# Side-chain requirements of a minibinder for a phage virion morphogenesis protein

An exposed strand edge beside nonpolar surface poses two chemical problems at once. A binder must satisfy backbone hydrogen bonds, which demand precise geometry, while fitting its side chains against the neighbouring aliphatic, aromatic and charged groups. Here that site belongs to a phage virion morphogenesis (putative tail completion) protein, and the binder is an 86-residue miniprotein. All structures and binding changes are computed, not measured in the laboratory.

Target sequence: MITVELEDADVERILARLSASLSDMSEVMNEIGEQLEFETVKRFEDGVAPDGTSWAPKSPTTIAAYERRGQTVDVRPLFGPNVDGQPLRSSFFRDYGPDFVELGTNKIYSAVMQFGAAKGAFGTDARGGSIPWGNIPARPFLGISDQDRLNIAAIVEEWLEDIVED

Starting binder: MRERRWRGHLQVSIVLGADGRFVARLTLTVELEDEGRLRVPPFSVLRPHDEIPEIKAEVQRVFAEADDPDELLARLREVFDRWRRR

A model of the two together, with the target as the first chain:
């Protein structure tokens, strides 16, 4: 029985071992990227940051606005109408090469979701009110979770086994 | 009424290297509306995720303070060059 302890999932060490055996890790990086994207989408459904903490819920003001319009309320943060018709959770891009993998999004509001925004960070409206009127909490979606570390370790171990058998 | 002379888009991604390094990429795309569809190469930097908010704040300040496109681009280059060298 193989037990994965939390402190044993050292991605840096595991990748360094495989990198010493391969000069072009493009296929490995592609596999890692697929798993990173999958887990990132899954975290959106769970409302959880990569470090395991729960996202702040939608504000009561937002919920009340949907209810006044008679719309179905989705209480999950970051779920709701999109200006361009494509939700944030489906707008990820991946890129990879012989020594890297990248996961990001092209949505311009994503930086506010990832890092939050202080009250007044975007100036004032025509009436002198702050934009935003209050602090927007960070709801991180990009990062390397514990599950991501386990997935990467599993991918690398599989590749290392294949190299030895060849 | 002043017309908008430029537009900026900030994107964030995560990058995992084959050496196991995990960093964030901040990419800035600038459009200069006064000069039509003149393409400006994007600015980019790779830094630890917890440093990105400070870089973003510096970029936003340049956008707020610059008086013309040449000043804007020169100051943005200084910001990204400085962070890239760390």
């Amino acid at each position: 029985m193989i037990t994965v302890e939390l402190e044993d999932a050292d991605v840096e060490r595991i990748l360094a071992r495989l990198s010493a055996s391969l000069s072009d890790m493009s296929e490995v990086m592609n596999e890692i990227g697929e798993q990173l994207e999958f887990e990132t989408v899954k975290r959106f459904e769970d409302g959880v940051a990569p470090d395991g903490t729960s996202w702040a819920p939608k504000s009561p003001t937002t919920i009340a606005a949907y209810e006044r319009r008679g719309q179905t309320v989705d209480v999950r943060p970051l779920f709701g109408p999109n200006v361009d018709g494509q939700p944030l959770r489906s707008s990820f891009f991946r890129d990879y090469g012989p020594d890297f993998v990248e996961l990001g999004t092209n949505k311009i509001y994503s930086a506010v979701m990832q890092f939050g925004a202080a009250k007044g960070a975007f100036g004032t409206d025509a009436r002198g009110g702050s934009i935003p009127w209050g602090n927007i909490p960070a709801r991180p979606f990009l990062g390397i979770s514990d599950q991501d570390r386990l997935n990467i370790a599993a991918i690398v171990e599989e590749w290392l086994e294949d190299i030895v058998e060849d | 009424m002043r017309e908008r002379r430029w537009r900026g888009h900030l994107q964030v991604s995560i990058v995992l290297g084959a050496d196991g390094r995990f960093v964030a990429r901040l990419t800035l795309t600038v459009e200069l509306e006064d000069e039509g569809r003149l393409r400006v190469p994007p600015f980019s930097v790779l830094r630890p995720h917890d440093e990105i908010p400070e870089i973003k704040a510096e970029v936003q300040r340049v956008f707020a303070e610059a008086d013309d496109p040449d000043e804007l681009l020169a100051r943005l280059r200084e910001v990204f060059d400085r962070w890239r060298r760390r």

The starting binder meets the target through its first strand, parts of its second strand and its first helix. Each trial mutates the incumbent, the best binder so far.

## 1. p.Ile14Leu

Binder Ile14, in the first strand, pairs its backbone with target Leu103 and packs against Leu103, Leu142 and Gly143. Predicted binding after p.Ile14Leu is about the same, so the incumbent stays. Leucine keeps the backbone bond and packs against target Gly143 and Ile144, while binder Phe22 loses Gly143. The isomers seem to trade comparable contacts.

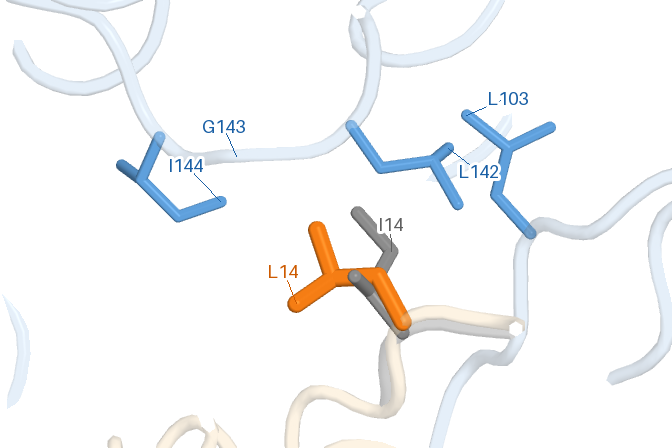
The p.Ile14Leu site, with the old side chain gray, the new one orange and target Leu103, Leu142, Gly143 and Ile144 blue. Each close-up shows one of several predicted models, with close polar atoms joined by dashes; some don't hold up in repeat predictions, and the text doesn't count them.

## 2. p.Gln11His + p.Arg25Tyr

Binder Gln11 rests against target Asn106, and Arg25, in the binder's second strand, forms a salt bridge with target Glu102. The variant is predicted to be a far worse binder than the incumbent. It has no reliable pose. Losing the charge pair is a plausible cause, although neither mutation is isolated.

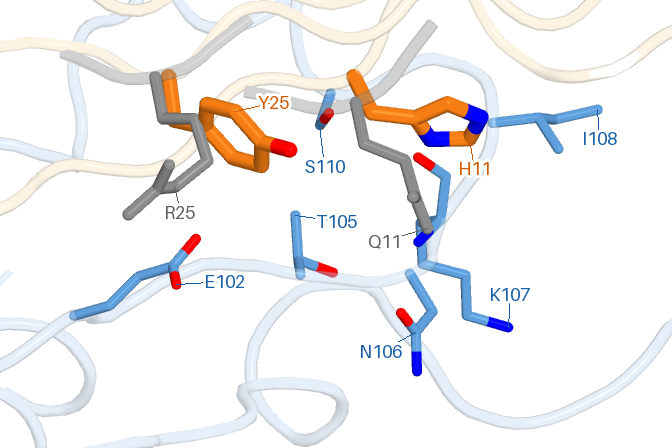
The p.Gln11His + p.Arg25Tyr sites with target Glu102, Asn106 and Ile108.

## 3. p.Ala18Trp + p.Ile52Met

Binder Ala18, in a loop, touches target Asp99 and bonds to its backbone, while binder Ile52, in the first helix, meets target Phe115. The pair is predicted to leave binding essentially unchanged and is not retained. Tryptophan additionally reaches target Leu22, Met25 and Met29, and methionine keeps Phe115. The pose shifts, and gains and losses elsewhere may cancel any benefit.

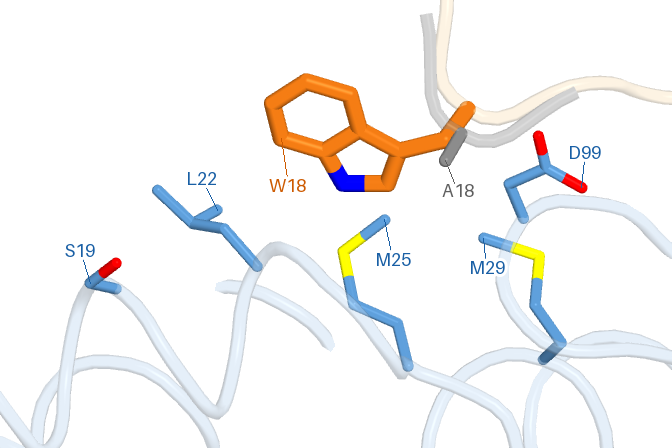
The p.Ala18Trp site with target Leu22, Met25, Met29 and Asp99.

## 4. p.Arg25Tyr + p.His49Ile

Binder Arg25 pairs with target Glu102, and the binder's helical His49 hydrogen-bonds to target Gln114 and touches Phe115. In the modelled complex, this variant binds far less favorably than the incumbent. Tyrosine only grazes Glu102, and isoleucine retains just the Phe115 contact. Two polar interactions disappear without replacement, which probably explains the decline.

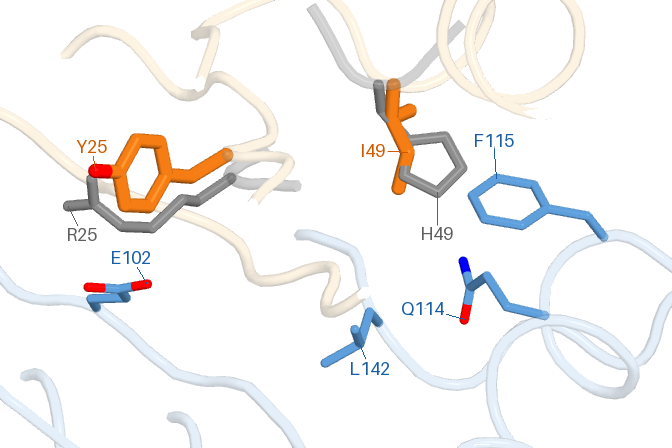
The p.Arg25Tyr + p.His49Ile sites with target Glu102, Gln114, Phe115 and Leu142.

## 5. p.Ile14Phe + p.Ala18Asp

Binder Ile14 lies against target Leu103, Leu142 and Gly143, and binder Ala18 against target Asp99. The combination greatly reduces predicted affinity. No dependable placement emerges. Aspartate may be repelled by Asp99, and phenylalanine may be too bulky for its site.

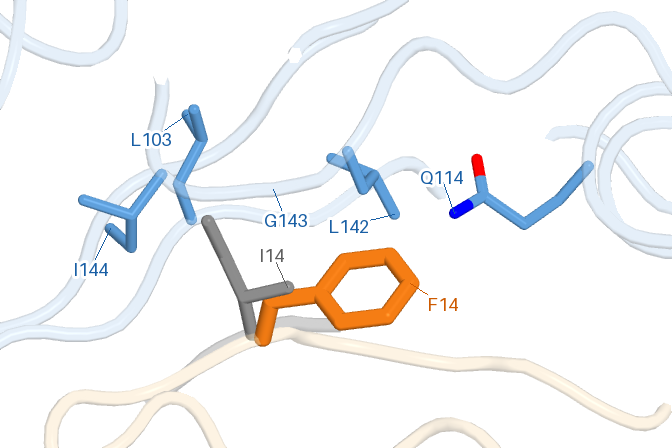
The p.Ile14Phe variant laid onto the earlier pose, with target Leu103, Leu142 and Ile144.

## 6. p.His9Leu + p.His49Phe

Binder His9, in the first strand, touches target Ile108, while binder His49 contacts target Gln114 and Phe115. Predicted binding after these mutations is stronger, and the variant becomes the incumbent.

Binder Leu9 now spans target Ile108 and Tyr109. Binder Phe49 gives up the Gln114 hydrogen bond but packs against target Phe115 and Leu142. Binder Leu10 also gains backbone bonds to target Ser110 and Ala111, although binder Gln11 leaves target Asn106. Nonpolar side chains probably match these hydrophobic surfaces better than histidine, but the credit cannot be divided.

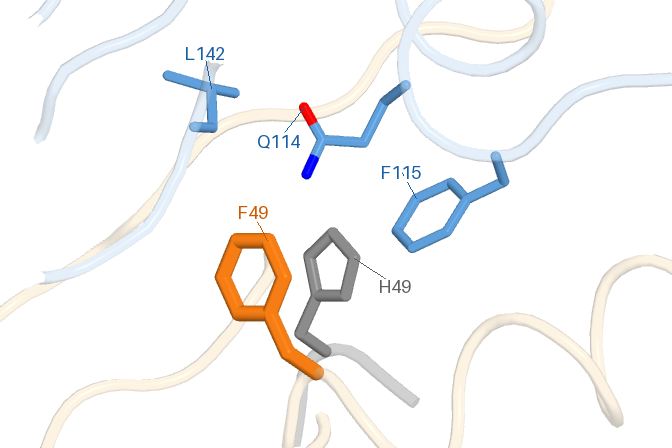
The p.His49Phe site with target Gln114, Phe115 and Leu142.

## 7. p.Arg25Ala + p.Phe49Ala

Binder Arg25 supplies the salt bridge to target Glu102, and binder Phe49 covers target Phe115 and Leu142. The variant is expected to be a far worse binder than the incumbent. Its position on the target is uncertain, presumably because methyl groups replace neither the charge nor the aromatic surface.

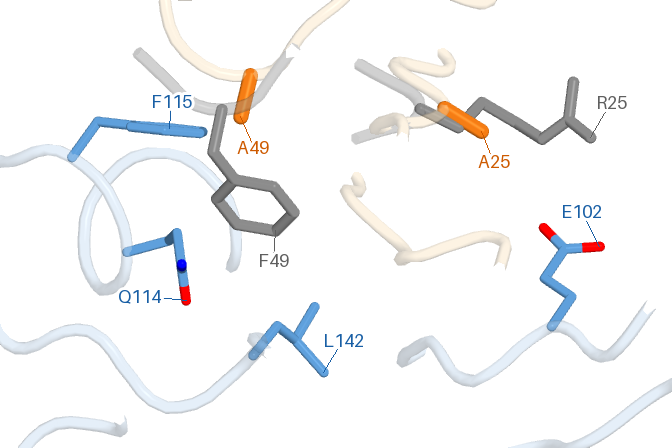
The p.Arg25Ala + p.Phe49Ala sites with target Glu102, Phe115 and Leu142.

## 8. p.Gly8Glu + p.Ile14Phe

Binder Gly8 makes a backbone bond with target Phe122, and binder Ile14 contacts target Leu103 and Leu142 through Ile144. These mutations are predicted to weaken binding. Glutamate finds no stable partner. Phenylalanine reaches target Leu36 but stops packing against Leu103 and Gly143, and binder Leu9 and Leu10 each lose an interaction. Added bulk at either position may unsettle the strand.

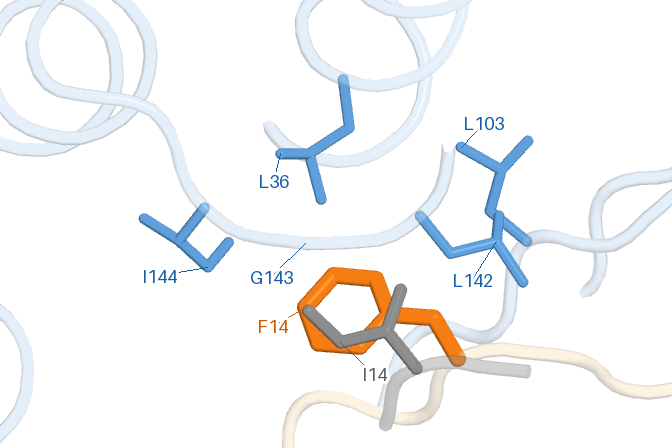
The p.Ile14Phe site with target Leu36, Leu103, Leu142 and Ile144.

## 9. p.Gln11Glu + p.Leu16Gln

Binder Gln11 now touches target Ile108, while binder Leu16 packs against target Val101 and pairs with its backbone. As modelled, the variant binds far less favorably than the incumbent. No trustworthy pose results. Placing a charge or an amide beside nonpolar groups may carry an uncompensated cost of shedding water.

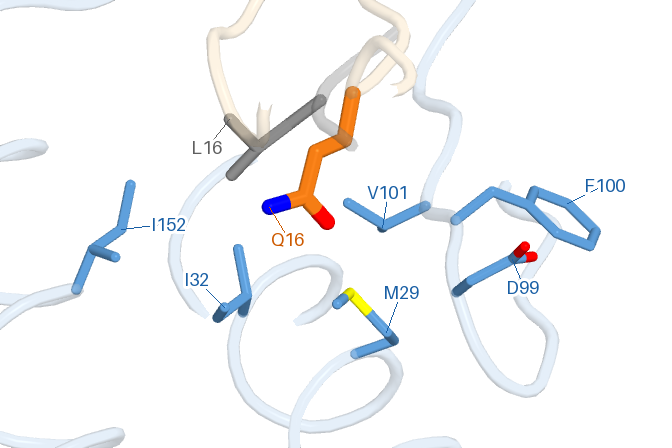
The p.Leu16Gln site with target Met29, Ile32, Val101 and Ile152.

## 10. p.Leu16Lys + p.Phe49Glu

Binder Leu16 meets target Val101, and binder Phe49 meets target Phe115 and Leu142. Together the mutations sharply lower computed affinity. The complex has no well-defined arrangement, plausibly because both introduce charge at hydrophobic contacts.

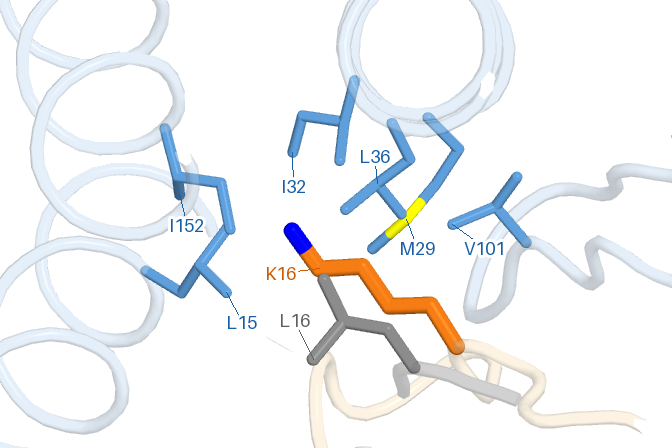
The p.Leu16Lys variant laid onto the earlier pose, with target Met29, Ile32, Leu36 and Val101.

## 11. p.Val12Tyr + p.Lys56Ser

Binder Val12 nestles among target Ser110, Ala111, Gln114, Phe115 and Leu142. The binder's helical Lys56 touches target Phe115 and Phe122 and bonds to the Gly116 backbone. Predicted binding after these mutations is weaker.

Tyrosine loses Ser110 and Ala111, serine keeps only Phe115, and binder Leu10 loses its backbone bonds to Ser110 and Ala111. New contacts from binder Gln60 apparently do not compensate. The large ring may displace the strand, while serine may be too short.

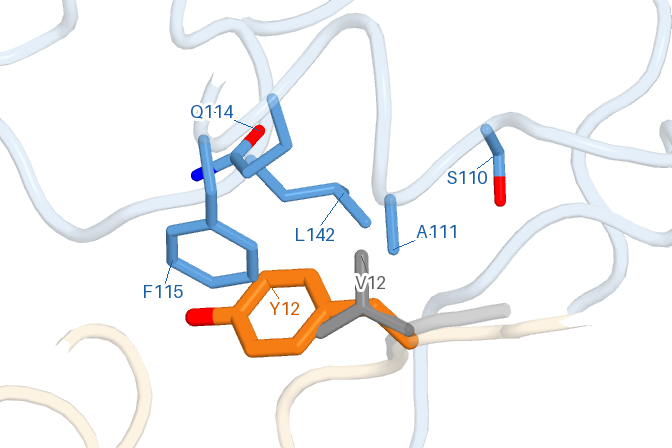
The p.Val12Tyr site with target Ser110, Ala111, Gln114, Phe115 and Leu142.

## 12. p.Ile52Leu

Binder Ile52 leans against target Phe115. The leucine variant is predicted to be a worse binder than the incumbent. Leucine still touches Phe115, but binder Phe49 exchanges target Phe115 and Leu142 for Gly143. Side-chain shape at position 52 therefore seems to influence how its helical neighbour sits.

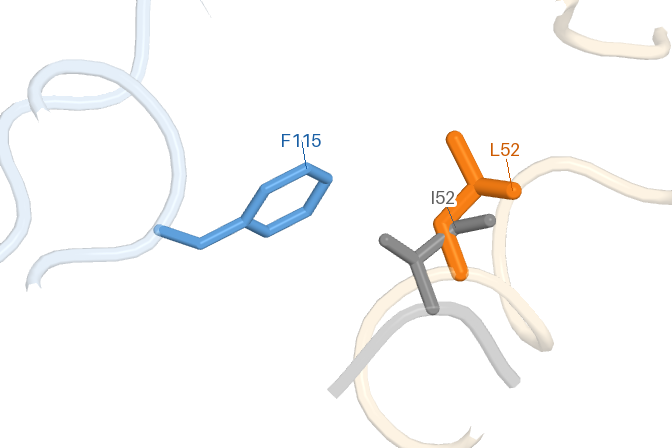
The p.Ile52Leu site with target Phe115.

## 13. p.Arg7Lys + p.Ile52Thr

Binder Arg7, early in the first strand, only brushes target residues including Asp125 and Ile131, whereas binder Ile52 packs against target Phe115. The pair is predicted to weaken binding greatly. The binder cannot be placed with confidence. Threonine keeps isoleucine's branching but is smaller and polar, which may suit Phe115 poorly; lysine could also contribute.

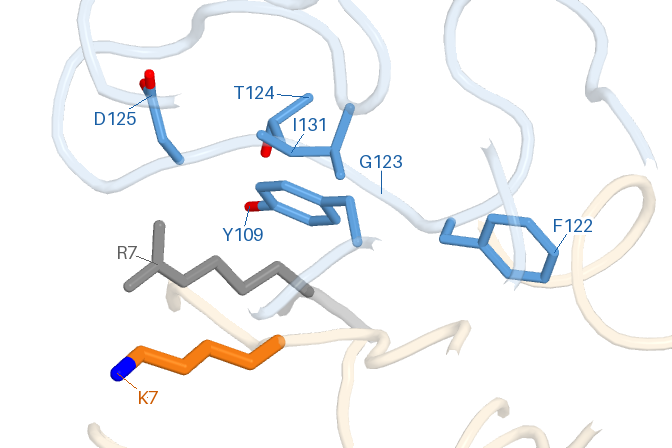
The p.Arg7Lys variant laid onto the earlier pose, with target Tyr109, Asp125 and Ile131.

## 14. p.Ile14Leu

In the present incumbent, Ile14 contacts target Leu103, Leu142, Gly143 and Ile144. In the modelled complex, the leucine variant binds more favorably and becomes the incumbent. It keeps the Leu103 backbone bond and packs against Leu142 through Ile144. No new contact explains the gain. Because this mutation is neutral in trial 1, its value appears to depend on binder Leu9, Phe49 or both.

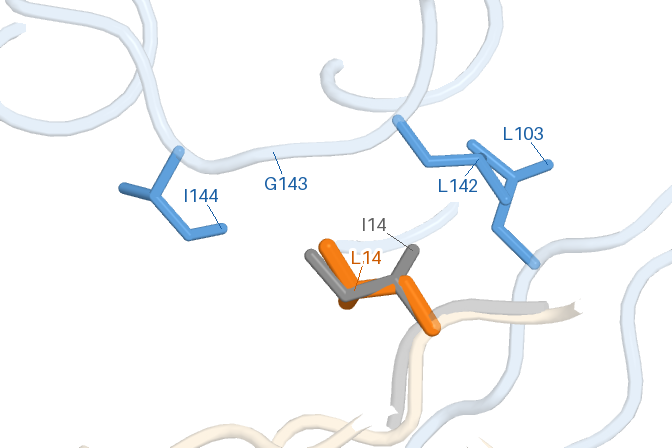
The p.Ile14Leu site with target Leu103, Leu142, Gly143 and Ile144.

## 15. p.Arg4Lys + p.Leu26Arg

Binder Arg4, in a loop, lightly touches target Thr124 and Asp125, and Leu26, in the binder's second strand, scarcely reaches target Ala111. The combination strongly reduces predicted affinity. No reliable pose remains, which such marginal contacts do not explain. One possibility is that arginine at position 26 disturbs the binder's own packing.

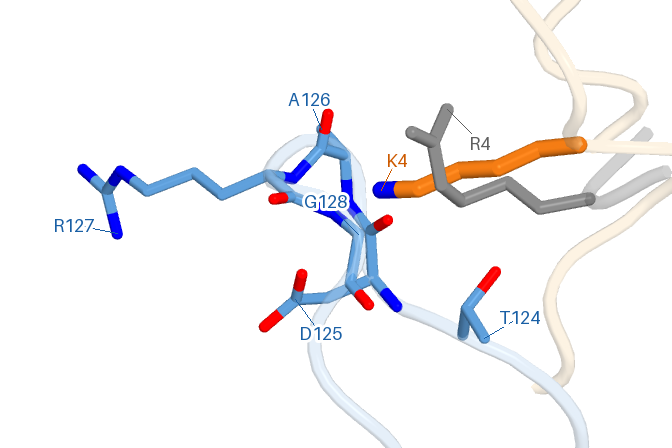
The p.Arg4Lys variant laid onto the earlier pose, with target Thr124, Asp125 and Ala126.

## 16. p.Leu10Pro + p.Lys56Leu

Binder Leu10 makes backbone bonds with target Ile108 and Ala111 and packs against Ala111 and Phe122. Binder Lys56 contacts target Phe115, Phe122 and the Gly116 backbone. Predicted binding after these mutations is stronger, and both are carried forward.

Proline packs against target Tyr109, Ala111 and Phe122, with modelled backbone bonds to Tyr109 through Ala111; lacking an amide hydrogen, it can only be the acceptor. Leucine keeps both aromatic contacts without the Gly116 bond, and binder Arg4 gains a hydrogen bond to target Thr124. Proline may preorganize the strand, and leucine may suit the rings better than a charged residue, but their effects are not separated.

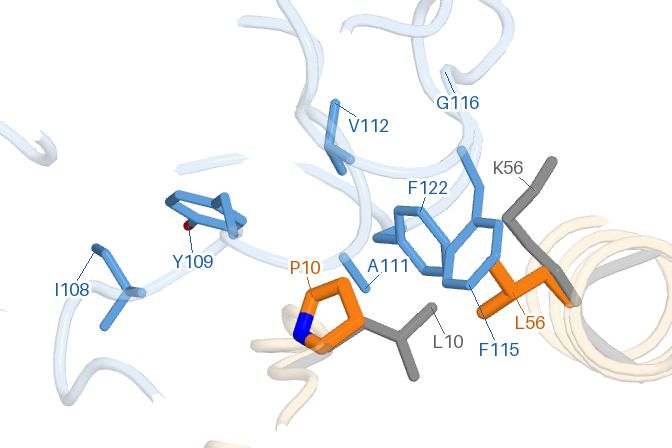
The p.Leu10Pro + p.Lys56Leu sites with target Tyr109, Ala111, Phe115 and Phe122.

## 17. p.Ser13Gly + p.Gln60Glu

Binder Ser13 hydrogen-bonds to target Glu102, and the binder's helical Gln60 touches target Ala121. The variant is predicted to be about as good a binder as the incumbent, which stays. Glycine loses the hydrogen bond, while glutamate keeps Ala121. Binder Arg25 gains packing against Glu102, perhaps compensating for the missing hydroxyl.

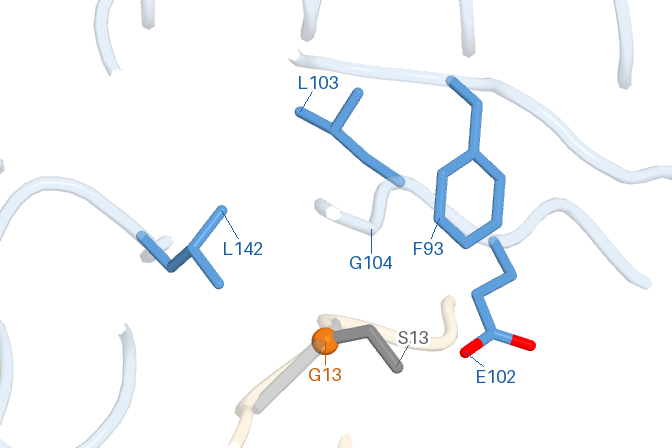
The p.Ser13Gly site with target Glu102, Leu103, Gly104 and Leu142.

## 18. p.Leu14Phe + p.Gly17Ser

Binder Leu14 lies against target Leu142 through Ile144, while binder Gly17 skims target Met29, Asp99 and Phe100. These mutations are predicted to weaken binding. Phenylalanine again gains target Leu36 and loses Gly143, and serine makes little contact. The ring may fit less well than an aliphatic chain, although it is never tested alone.

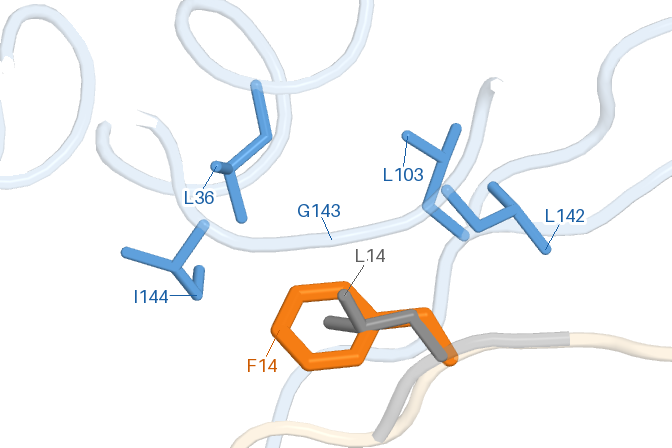
The p.Leu14Phe site with target Leu36, Leu142, Gly143 and Ile144.

## What the predictions favor

The best design is that of trial 16, carrying p.His9Leu + p.Leu10Pro + p.Ile14Leu + p.His49Phe + p.Lys56Leu. It is predicted to bind far better than the starting binder, with a confidently modelled interface.

Final binder: MRERRWRGLPQVSLVLGADGRFVARLTLTVELEDEGRLRVPPFSVLRPFDEIPEILAEVQRVFAEADDPDELLARLREVFDRWRRR

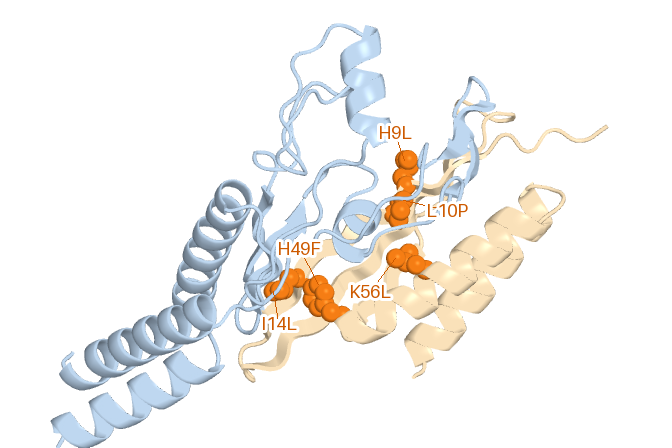
The final complex, with the target pale blue, the binder pale orange and side chains that differ from the start as orange spheres.

The predictions favor an extended binder segment whose backbone bonds to target Asp99, Val101 and Leu103 at one end, Tyr109 through Ala111 in the middle, and Phe122 and Thr124 at the other. Nonpolar side chains of moderate size carry much of its packing: leucine at binder positions 9, 14 and 16, proline at 10 and valine at 12. On the binder's helix, Phe49, Ile52 and Leu56 gather around target Phe115, where shape appears to matter as well as hydrophobicity. Binder Arg25 is worth keeping opposite target Glu102, since every variant lacking it fares far worse, though each carries a second mutation. The hydrogen bond from binder Ser13 appears more dispensable, and a tryptophan at 18 brings extra contact without evident benefit.

The predictions disfavor leucine at binder position 52. On the less direct evidence of paired mutations, they also disfavor aromatic rings at 12 and 14, polar or charged residues at 16, small or polar replacements for the nonpolar residues facing target Phe115, glutamate at 8 or 11, and arginine at 26.